# Reading an antibody interface on a YolD-like protein

The target is the YolD-like protein from Alicyclobacillus acidocaldarius, possibly one domain of a longer chain. The binder is an antibody Fv, a heavy-chain and a light-chain variable domain, each numbered sequentially from its first residue. Every structure and binding effect described here was computed, not measured in a laboratory, and whether any of these designs really binds is unknown.

Target sequence: MMLPEHRELMAQLQRERSRRKPPMLTEERMAELQYTLCEAIHEERAVRVTVFTPERDVVLVGRVPVHGRELRVRTTGGERVVRLDDVIGIE

Starting design: VH: EVQLVESGGGLVQPGRSLKLSCLASGSALSGVPMKWIRQAPGKGLEWVASISGRKGSTYYADTVKGRFTISRDNARNTLYLQMTSLRSEDTALYYCAAFILNPSHLFRLFWGPGTVVTVSS VL: EIVLTQSPTTMAASPGEKVTLNCLASSSVNDITWYQQKSGASPKLWIYGTSDLESGVPNRFSGSGSGTSYSLAISSMEAEDVATYYCLHYSASYELTFGAGTKLELK

Computed backbone of the complex, before any changes:
């Protein structure tokens, strides 16, 4: 029979392993995001931005301006601010 | 941090050709738009040409269109500007610049120190 | 094609004076970036996104504007502010437009 404190530790480790985590912002990923954003801005087209949240992925659709400190998505429902670290993908 | 170093400038006669190079170090720039910007002595800044990442679509200012060719060699992390039919008004300090996405600030231009081109008889 | 017209071409200000430099776009733009260039040096990013100061820029600087009319202001002129200031617009991610510059001098 496993001790109670051992059972709690194993449960904590399992919860940590199951927790959703944002994607790694690697050099390759940065280059991919930059290329896609630059092309979309040049073409004046809306992009589909998939954003990480702890609960579930959120999709934003809109144009992205070249300026500012943050990635801003101008959707039909308003301007939404996104941390680049939370971007799962852009298409 | 990315570093850009231009080379290939010099004194040339009108109508001749010259090829500028820009070596990037500190980061691979294959996905990064690159640009040439120039400044004539005592004058303002002028965009000359840009090239996109990857495939390298090219864009030129009207003042150089048809005479200048921007290109890149991603394997050597190097940007080029082939200049032909040079004119005295092309005399300038030529800057290489990279248009880089930064997590702290969206897009930024990073500039090299420039290389001097003098077109004179 | 967007043209940026900077005014005045040259301005002189005494220490402590308020300075305003103007950048007029030929048609509406989303924002304006400002560069500072001191004699003999490469241009330095100064203000981006119309109003955001680059790291290390003194708080006496500010940027404002919308549509076609933009400005850079200095609340109190200092000797170190002597430079030429350029406005810049990204007409697309691959194309740039610079103003001709305003040379700011100490009176």
């Amino acid at each position: 029979m496993m001790l109670p404190e051992h059972r709690e530790l194993m449960a904590q480790l399992q919860r940590e392993r199951s927790r959703r985590k944002p994607p790694m912002l690697t050099e390759e990923r940065m280059a991919e995001l930059q290329y896609t954003l630059c092309e979309a801005i040049h073409e004046e087209r809306a992009v589909r931005v998939t954003v990480f949240t702890p609960e579930r992925d959120v999709v934003l659709v809109g144009r992205v301006p070249v300026h500012g400190r943050e990635l801003r998505v101008r959707t039909t429902g308003g301007e939404r601010v996104v941390r680049l670290d939370d971007v799962i993908g852009i298409e | 941090e990315v570093q850009l170093v231009e080379s290939g400038g010099g004194l040339v006669q009108p109508g001749r050709s010259l090829k500028l190079s820009c070596l990037a170090s500190g980061s691979a720039l294959s996905g990064v738009p690159m640009k040439w910007i120039r400044q004539a002595p005592g004058k303002g800044l002028e965009w000359v040409a840009s090239i996109s990442g990857r495939k390298g679509s090219t864009y030129y200012a009207d003042t150089v269109k048809g005479r200048f060719t921007i290109s890149r060699d991603n394997a050597r992390n190097t940007l080029y500007l082939q200049m032909t039919s040079l004119r005295s008004e092309d005399t300038a300090l030529y800057y290489c610049a990279a248009f880089i996405l930064n997590p702290s600030h969206l897009f930024r231009l990073f500039w090299g120190p420039g290389t001097v081109v003098t077109v004179s008889s | 094609e967007i043209v940026l017209t900077q005014s005045p071409t040259t301005m002189a200000a005494s220490p402590g004076e308020k300075v305003t430099l103007n950048c007029l776009a030929s048609s509406s733009v989303n924002d304006i970036t400002w560069y500072q260039q001191k004699s003999g040096a490469s241009p330095k990013l100064w203000i981006y996104g119309t109003s955001d100061l680059e790291s290390g820029v003194p708080n006496r600087f500010s940027g404002s504007g919308s549509g076609t009319s933009y400005s850079l202001a200095i609340s109190s002129m200092e000797a170190e502010d002597v430079a030429t200031y350029y406005c810049l617009h990204y007409s697309a991610s691959y194309e740039l437009t610079f103003g001709a510059g305003t040379k700011l001098e100490l009176k």

In the starting model, the antibody lay across a target helix and the loop around His67 to Arg69. Heavy-chain Phe99, Leu101 and Phe107 formed a greasy centre over target Gln34 and Cys38. Heavy-chain Tyr59 packed on and hydrogen-bonded to target His42. On the light chain, Tyr48 and Asp52 held target Arg69, Asp52 through a salt bridge, while Ser93 and Tyr94 reached target Cys38 and Glu39. Each variant below was built on the current lead, the best design so far, and compared with it.

## 1. Heavy-chain V32T and light-chain N30S

For the variant carrying V32T and N30S, the predicted strength of binding shrank, so the starting design remained the current lead. Heavy-chain residue 32, in CDR-H1, grazed target Gln34 both before and after. In CDR-L1, light-chain Asn30 had lightly touched target His67 and Arg74; Ser30 made only slight contact with Val66. Light-chain Tyr90 also lost its packing on Val66. The shorter serine may simply have reached less of the loop, though the paired edits cannot be separated.

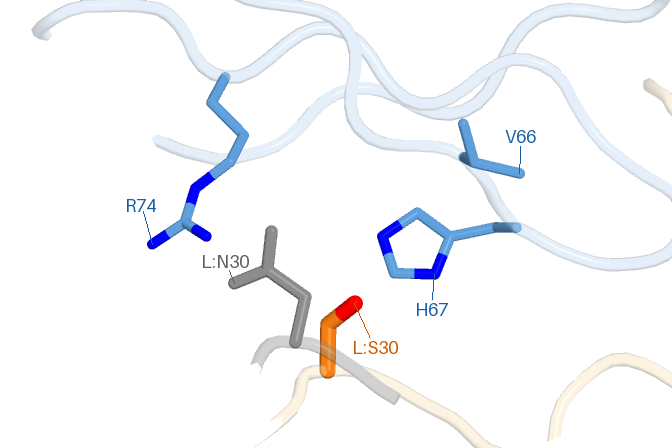
Light-chain N30S near target Val66, His67 and Arg74, with the old side chain in gray, the new one in orange and target residues in blue. In every panel, a dashed line is a polar contact in that particular model; the text counts only contacts that most of the models share.

## 2. Heavy-chain S57E and light-chain D52S

S57E with D52S is worth a look, because the pair was predicted to impair binding to the target; the lead was unchanged. Heavy-chain residue 57, in CDR-H2, had no lasting contact with the target as serine or as glutamate. Light-chain Asp52, in CDR-L2, had packed on target Arg69 and formed a salt bridge with it, and Ser52 did neither. Losing a negative charge opposite an arginine is the likelier reason, by inference.

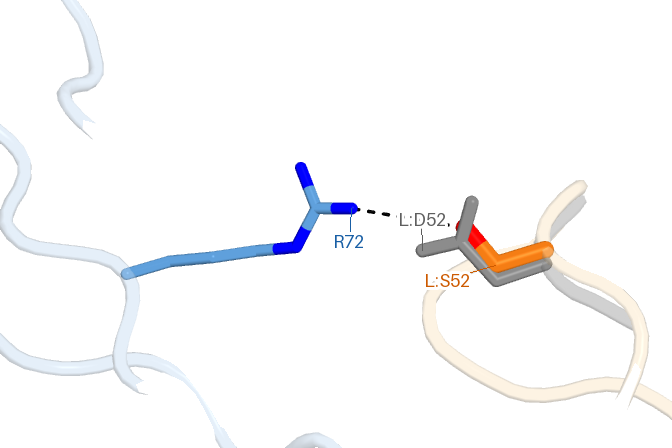
Light-chain D52S, with target Arg72 drawn and the old binder laid onto the new pose.

## 3. Heavy-chain Y59R and light-chain N30D

Y59R in CDR-H2 together with N30D in CDR-L1: the combination was predicted to weaken binding to the target, and it was not carried forward. Tyr59 had packed on and hydrogen-bonded to target His42, whereas Arg59 only brushed it. There were gains elsewhere: light-chain Asp30 formed a salt bridge with target Arg74, and heavy-chain Lys55 formed one with target Glu43. Those new charge pairs apparently did not make up for the lost aromatic contact at His42.

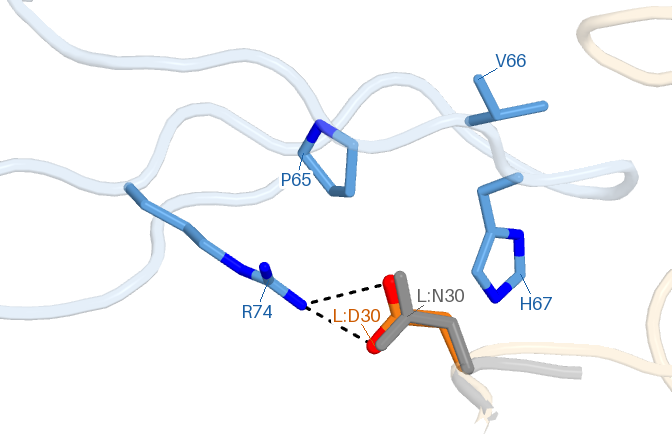
Light-chain N30D near target Pro65, Val66, His67 and Arg74, with the old binder laid onto the new pose.

## 4. Heavy-chain G31E and S104A

The G31E and S104A variant should bind the target less avidly than the current lead, according to the prediction, so the lead stood. In CDR-H1, Gly31 had lightly touched target Ala31, Gln34 and Tyr35; Glu31 kept only a faint contact with Tyr35. In CDR-H3, Ser104 had grazed target Arg69, and Ala104 lost that touch. A charged side chain probably suited the surface around Ala31 poorly, but S104A may have contributed.

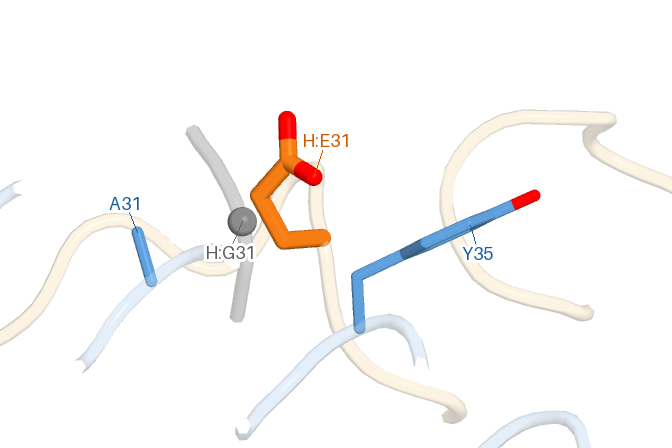
Heavy-chain G31E near target Ala31 and Tyr35.

## 5. Heavy-chain F99G and light-chain D52R

In the variant with F99G and D52R, the bond with the target was predicted to be far weaker than in the current lead, which was kept. Heavy-chain Phe99, in CDR-H3, had packed on target Cys38 and Val66, while its backbone hydrogen-bonded to Gln34. Light-chain Asp52 had paired with target Arg69. The model could not place the new complex reliably, so its contacts cannot be read. Removing a large aromatic and setting arginine against arginine are both plausible causes.

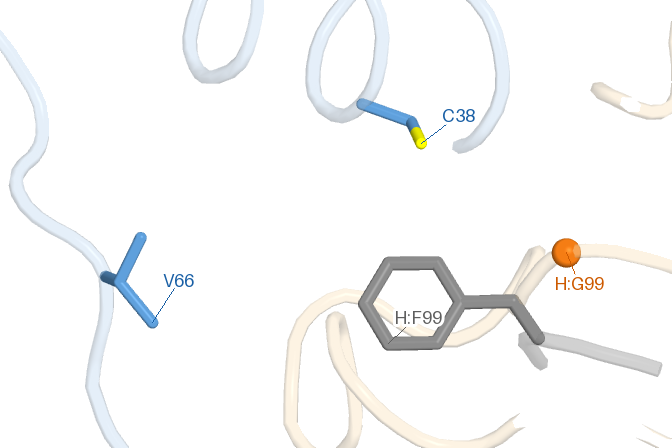
Heavy-chain F99G near target Cys38 and Val66.

## 6. Heavy-chain S52Y and I100V

For the S52Y and I100V variant, the strength of binding was predicted to shrink, and the lead did not change. In CDR-H2, Ser52 had lightly touched target Glu39, a contact Tyr52 failed to keep. In CDR-H3, residue 100 grazed target Gln34 as isoleucine and as valine. Heavy-chain Phe99 meanwhile lost its packing on target Cys38. That loss fits the outcome, but the contacts do not show which edit caused it.

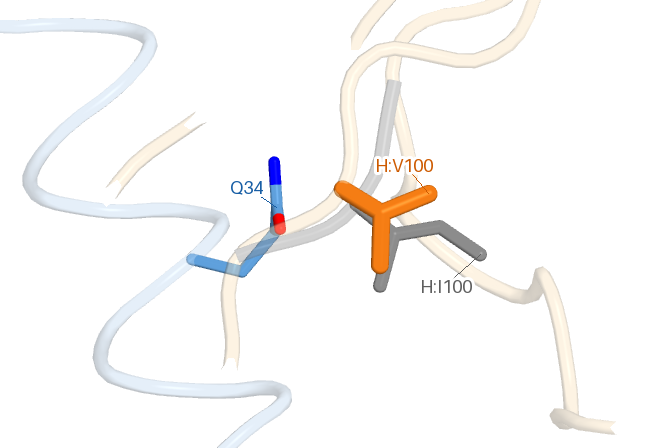
Heavy-chain I100V near target Gln34.

## 7. Light-chain Y48K

Y48K is worth a look, because this single edit was predicted to impair binding to the target; it was set aside. Tyr48 is a framework residue that had packed on target Gly68 and Arg69 and hydrogen-bonded to Arg69. Lys48 retained only a light touch on Gly68. Lysine and arginine carry the same charge, so repulsion probably added to the loss of the aromatic ring.

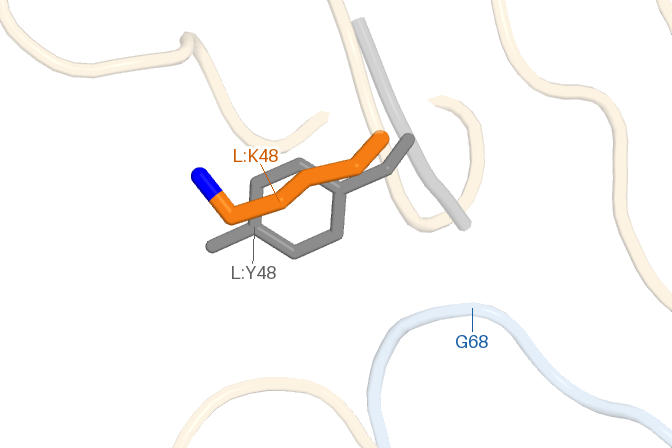
Light-chain Y48K near target Gly68, with the old binder laid onto the new pose.

## 8. Heavy-chain R54F and light-chain Y90D

R54F in CDR-H2 with Y90D in CDR-L3: this pair was predicted to weaken binding to the target, leaving the lead as it was. Residue 54 packed on target Tyr35 both as arginine and as phenylalanine. Light-chain Tyr90 had packed on target Val66, while Asp90 scarcely reached it. Heavy-chain Phe99 gained packing on target His67. A small charged residue is a poor partner for valine, which may explain the result, although R54F is not cleared.

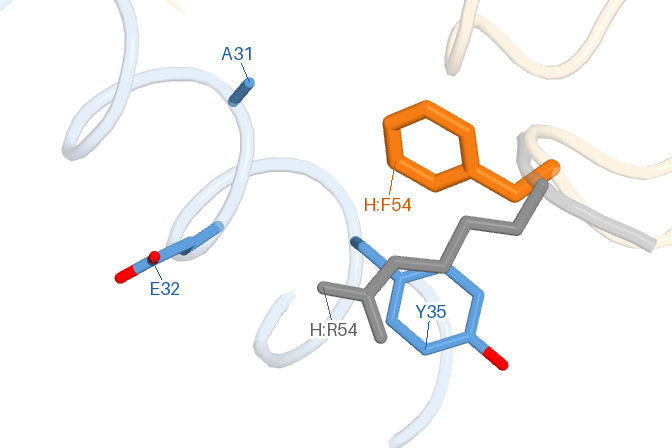
Heavy-chain R54F near target Ala31, Glu32 and Tyr35.

## 9. Heavy-chain G31L and light-chain S93P

The G31L and S93P variant should bind the target more avidly than the current lead, by prediction, and it became the new lead. Heavy-chain Leu31 packed on target Ala31 and Glu32, where glycine had made only light contact. Light-chain Ser93, in CDR-L3, had packed on Cys38 and hydrogen-bonded to its backbone; Pro93 gave up that bond but packed on Cys38, Ile41 and His42. Heavy-chain Ala28, Val32 and Lys55 also gained packing, on target Glu28, Ala31 and Tyr35 respectively, while Phe99 and Leu101 lost some. Added nonpolar surface probably helped, but the share of each edit is unknown.

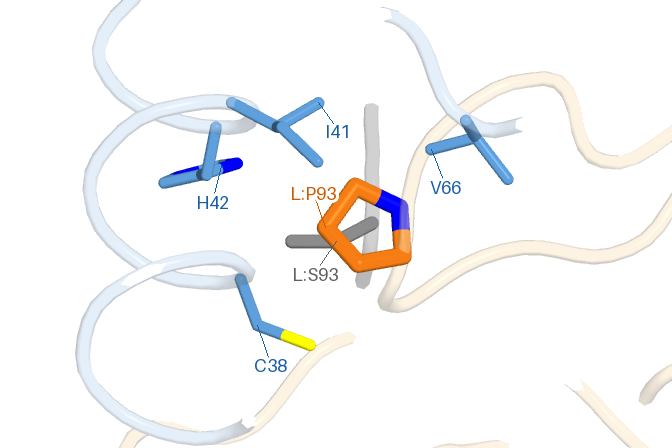
Light-chain S93P near target Cys38, Ile41, His42 and Val66.

## 10. Heavy-chain G53D

In the G53D variant, the bond with the target was predicted to be weaker than in the current lead, so the lead with Leu31 and Pro93 was retained. In CDR-H2, Gly53 had just touched target Tyr35. Asp53 packed on it, but sat close to target Glu39, which has the same charge. Phe99 and Leu101 regained packing in the centre, while Ala28 and Val32 lost contacts in CDR-H1. Repulsion from Glu39 is a reasonable explanation.

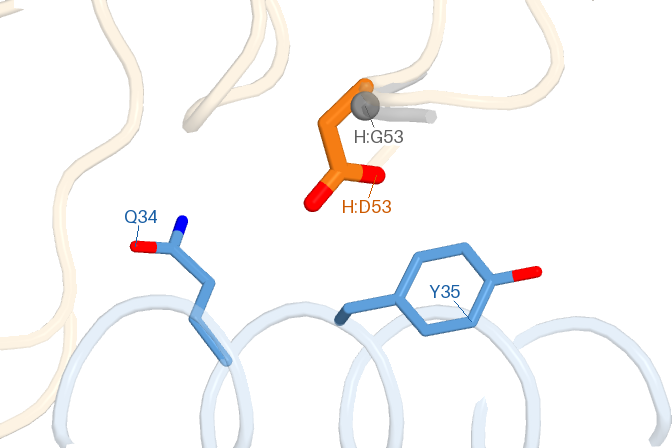
Heavy-chain G53D near target Gln34 and Tyr35.

## 11. Light-chain D31I

For the D31I variant, the predicted strength of binding shrank, and the edit was dropped. In the lead, Asp31 of CDR-L1 packed on target His67 and hydrogen-bonded to the backbone of Gly68. Ile31 still packed on His67 but could not make the hydrogen bond, since its side chain is wholly nonpolar. That loss probably mattered, alongside weaker packing by heavy-chain Lys55, Pro103 and Leu106.

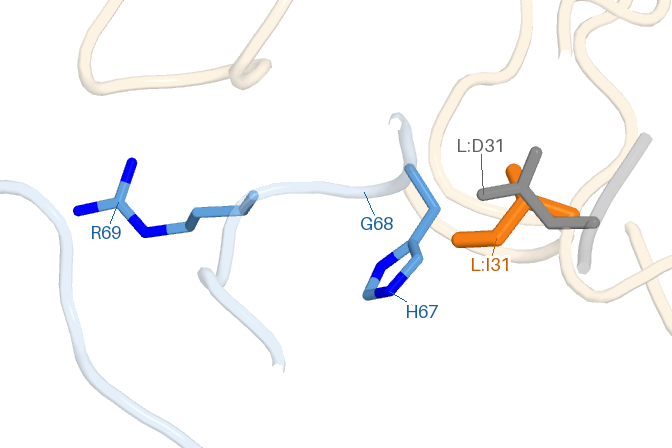
Light-chain D31I near target His67, Gly68 and Arg69.

## 12. Heavy-chain L31A and light-chain D52N

L31A with D52N is worth a look, because the two together were predicted to impair binding to the target; the lead held. Heavy-chain Leu31 had packed on target Ala31 and Glu32, and the smaller Ala31 kept only the first. Light-chain Asn52 lost the salt bridge to target Arg69 and hardly touched it. Less nonpolar surface and a missing charge could each account for the decline, and this variant cannot apportion the blame.

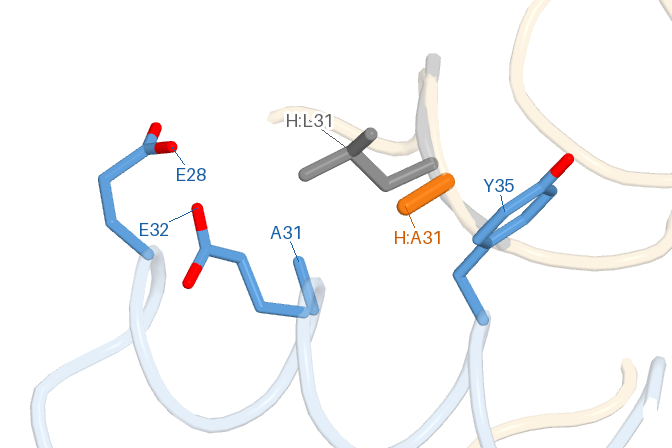
Heavy-chain L31A near target Glu28, Ala31, Glu32 and Tyr35.

## 13. Heavy-chain A28V

A28V in CDR-H1: the edit was predicted to leave binding to the target about as it was, and it was not adopted. Ala28 had packed on target Glu28; Val28 packed on both Glu27 and Glu28. Light-chain Pro93, however, lost its packing on target His42. The small gain and small loss may have roughly cancelled.

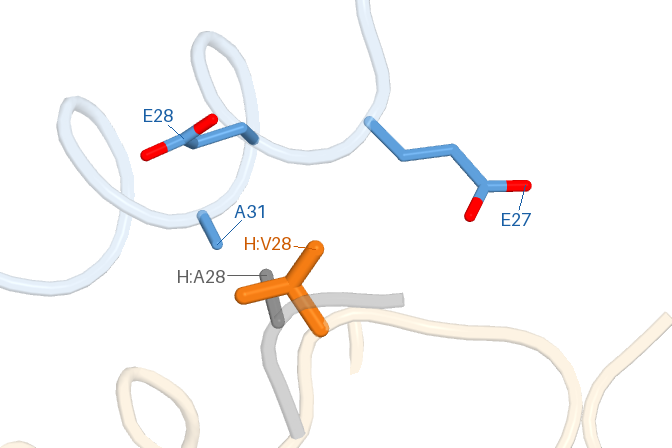
Heavy-chain A28V near target Glu27, Glu28 and Ala31.

## 14. Heavy-chain Y59K

The Y59K variant should bind the target far less avidly than the current lead, the prediction said, and the lead stayed in place. Tyr59 had packed on and hydrogen-bonded to target His42, and Lys59 barely met it. Leu31 and Leu101 picked up packing elsewhere, without rescuing the variant. As this was a single edit, it points to Tyr59 itself; lysine offers no aromatic ring to set against the histidine.

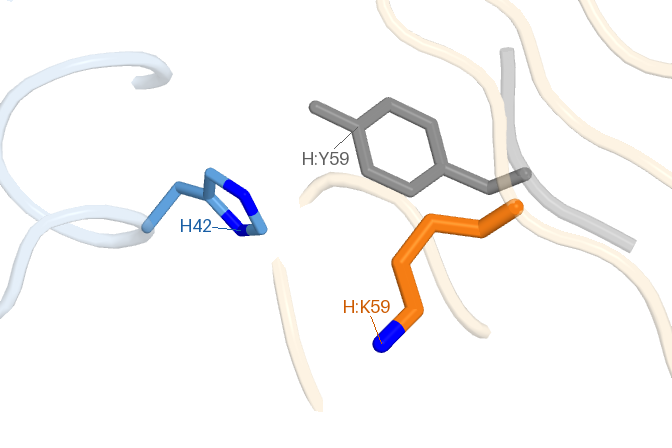
Heavy-chain Y59K near target His42.

## 15. Heavy-chain L106G

In the L106G variant, the bond with the target was predicted to be stronger than in the current lead, and it took over as the new lead. Leu106, in CDR-H3, had packed on target His67, Arg69, Glu70 and Leu71, whereas Gly106 made only light contacts. Light-chain Asn30 exchanged its hydrogen bond to target Arg74 for bonds to His67 from both its side chain and its backbone, and heavy-chain Leu101 gained packing on Met30. Removing the bulk perhaps let neighboring residues settle better, though other light-chain packing was lost.

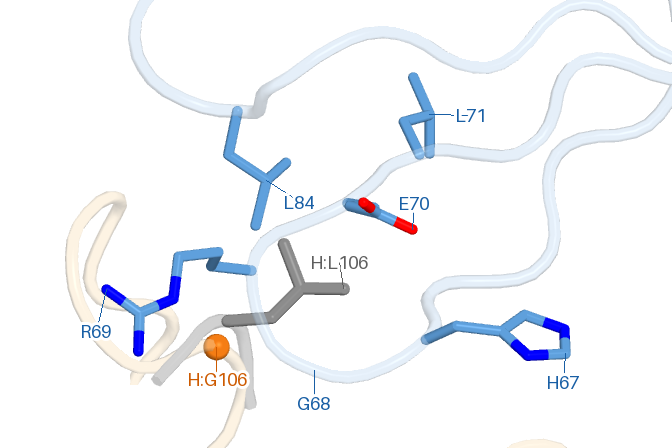
Heavy-chain L106G near target His67, Gly68, Arg69, Glu70, Leu71 and Leu84.

## 16. Heavy-chain F107Y

For the F107Y variant, the strength of binding was predicted to shrink, so the lead with Gly106 was kept. In CDR-H3, Phe107 packed on target Gln34, Cys38 and Val66, and Tyr107 packed on the same residues. Heavy-chain Ser27 even gained packing on target Glu27. The contacts alone do not explain the decline; the added polar hydroxyl may be unwelcome in a largely nonpolar spot.

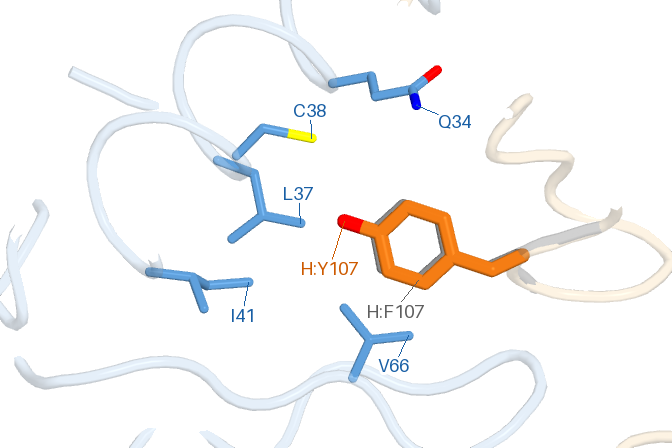
Heavy-chain F107Y near target Gln34, Leu37, Cys38, Ile41 and Val66.

## The final design and what this target wants

The overall best was the variant from section 15, which carries heavy-chain G31L and L106G and light-chain S93P. It was predicted to bind far better than the starting design, with a confidently modelled interface.

Final design: VH: EVQLVESGGGLVQPGRSLKLSCLASGSALSLVPMKWIRQAPGKGLEWVASISGRKGSTYYADTVKGRFTISRDNARNTLYLQMTSLRSEDTALYYCAAFILNPSHGFRLFWGPGTVVTVSS VL: EIVLTQSPTTMAASPGEKVTLNCLASSSVNDITWYQQKSGASPKLWIYGTSDLESGVPNRFSGSGSGTSYSLAISSMEAEDVATYYCLHYSAPYELTFGAGTKLELK

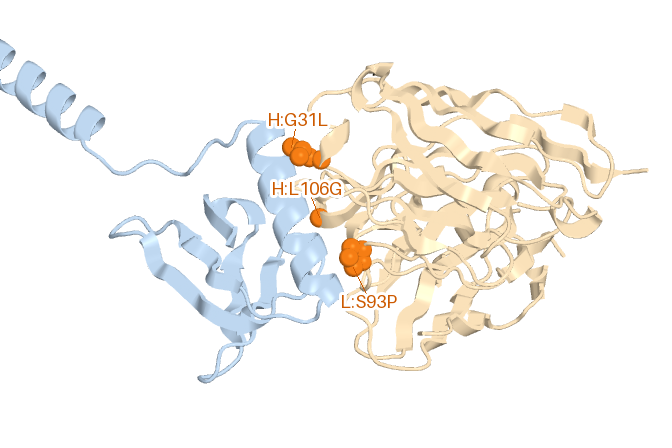
The whole final complex, with the target in pale blue, the binder in pale orange and the side chains that differ from the start as orange spheres.

The predictions favor an aromatic, nonpolar heavy-chain centre against target Gln34, Cys38 and Val66. Phe107 should stay phenylalanine, since even tyrosine was predicted to be worse. Phe99 looks valuable too, though its only replacement came with another edit. Leu101 packs on target Met30, Gln34 and Leu84, but was never varied.

At heavy-chain position 59, tyrosine is favored opposite target His42: lysine alone was predicted to be far worse, and arginine also lost ground in a paired variant. At position 31, the predictions lean toward leucine over glycine, glutamate or alanine, always with a second edit present. Position 106 favors glycine over leucine, a reminder that more packing is not always better.

Around target Arg69, the light chain appears to need a negative charge at Asp52; serine, arginine and asparagine all accompanied weaker predictions, though never alone. Tyr48 is better supported, because lysine failed there as a single edit. Asp31 should remain able to hydrogen-bond to the Gly68 backbone. Asn30 bonds with His67 in the final model, and neither serine nor aspartate helped in paired variants. Pro93 suits the nonpolar patch at Cys38 and Ile41, with its credit shared with Leu31.

What to avoid, on these predictions, is positive charge facing Arg69, negative charge near Glu39, and the loss of aromatic side chains at His42 or in the central patch.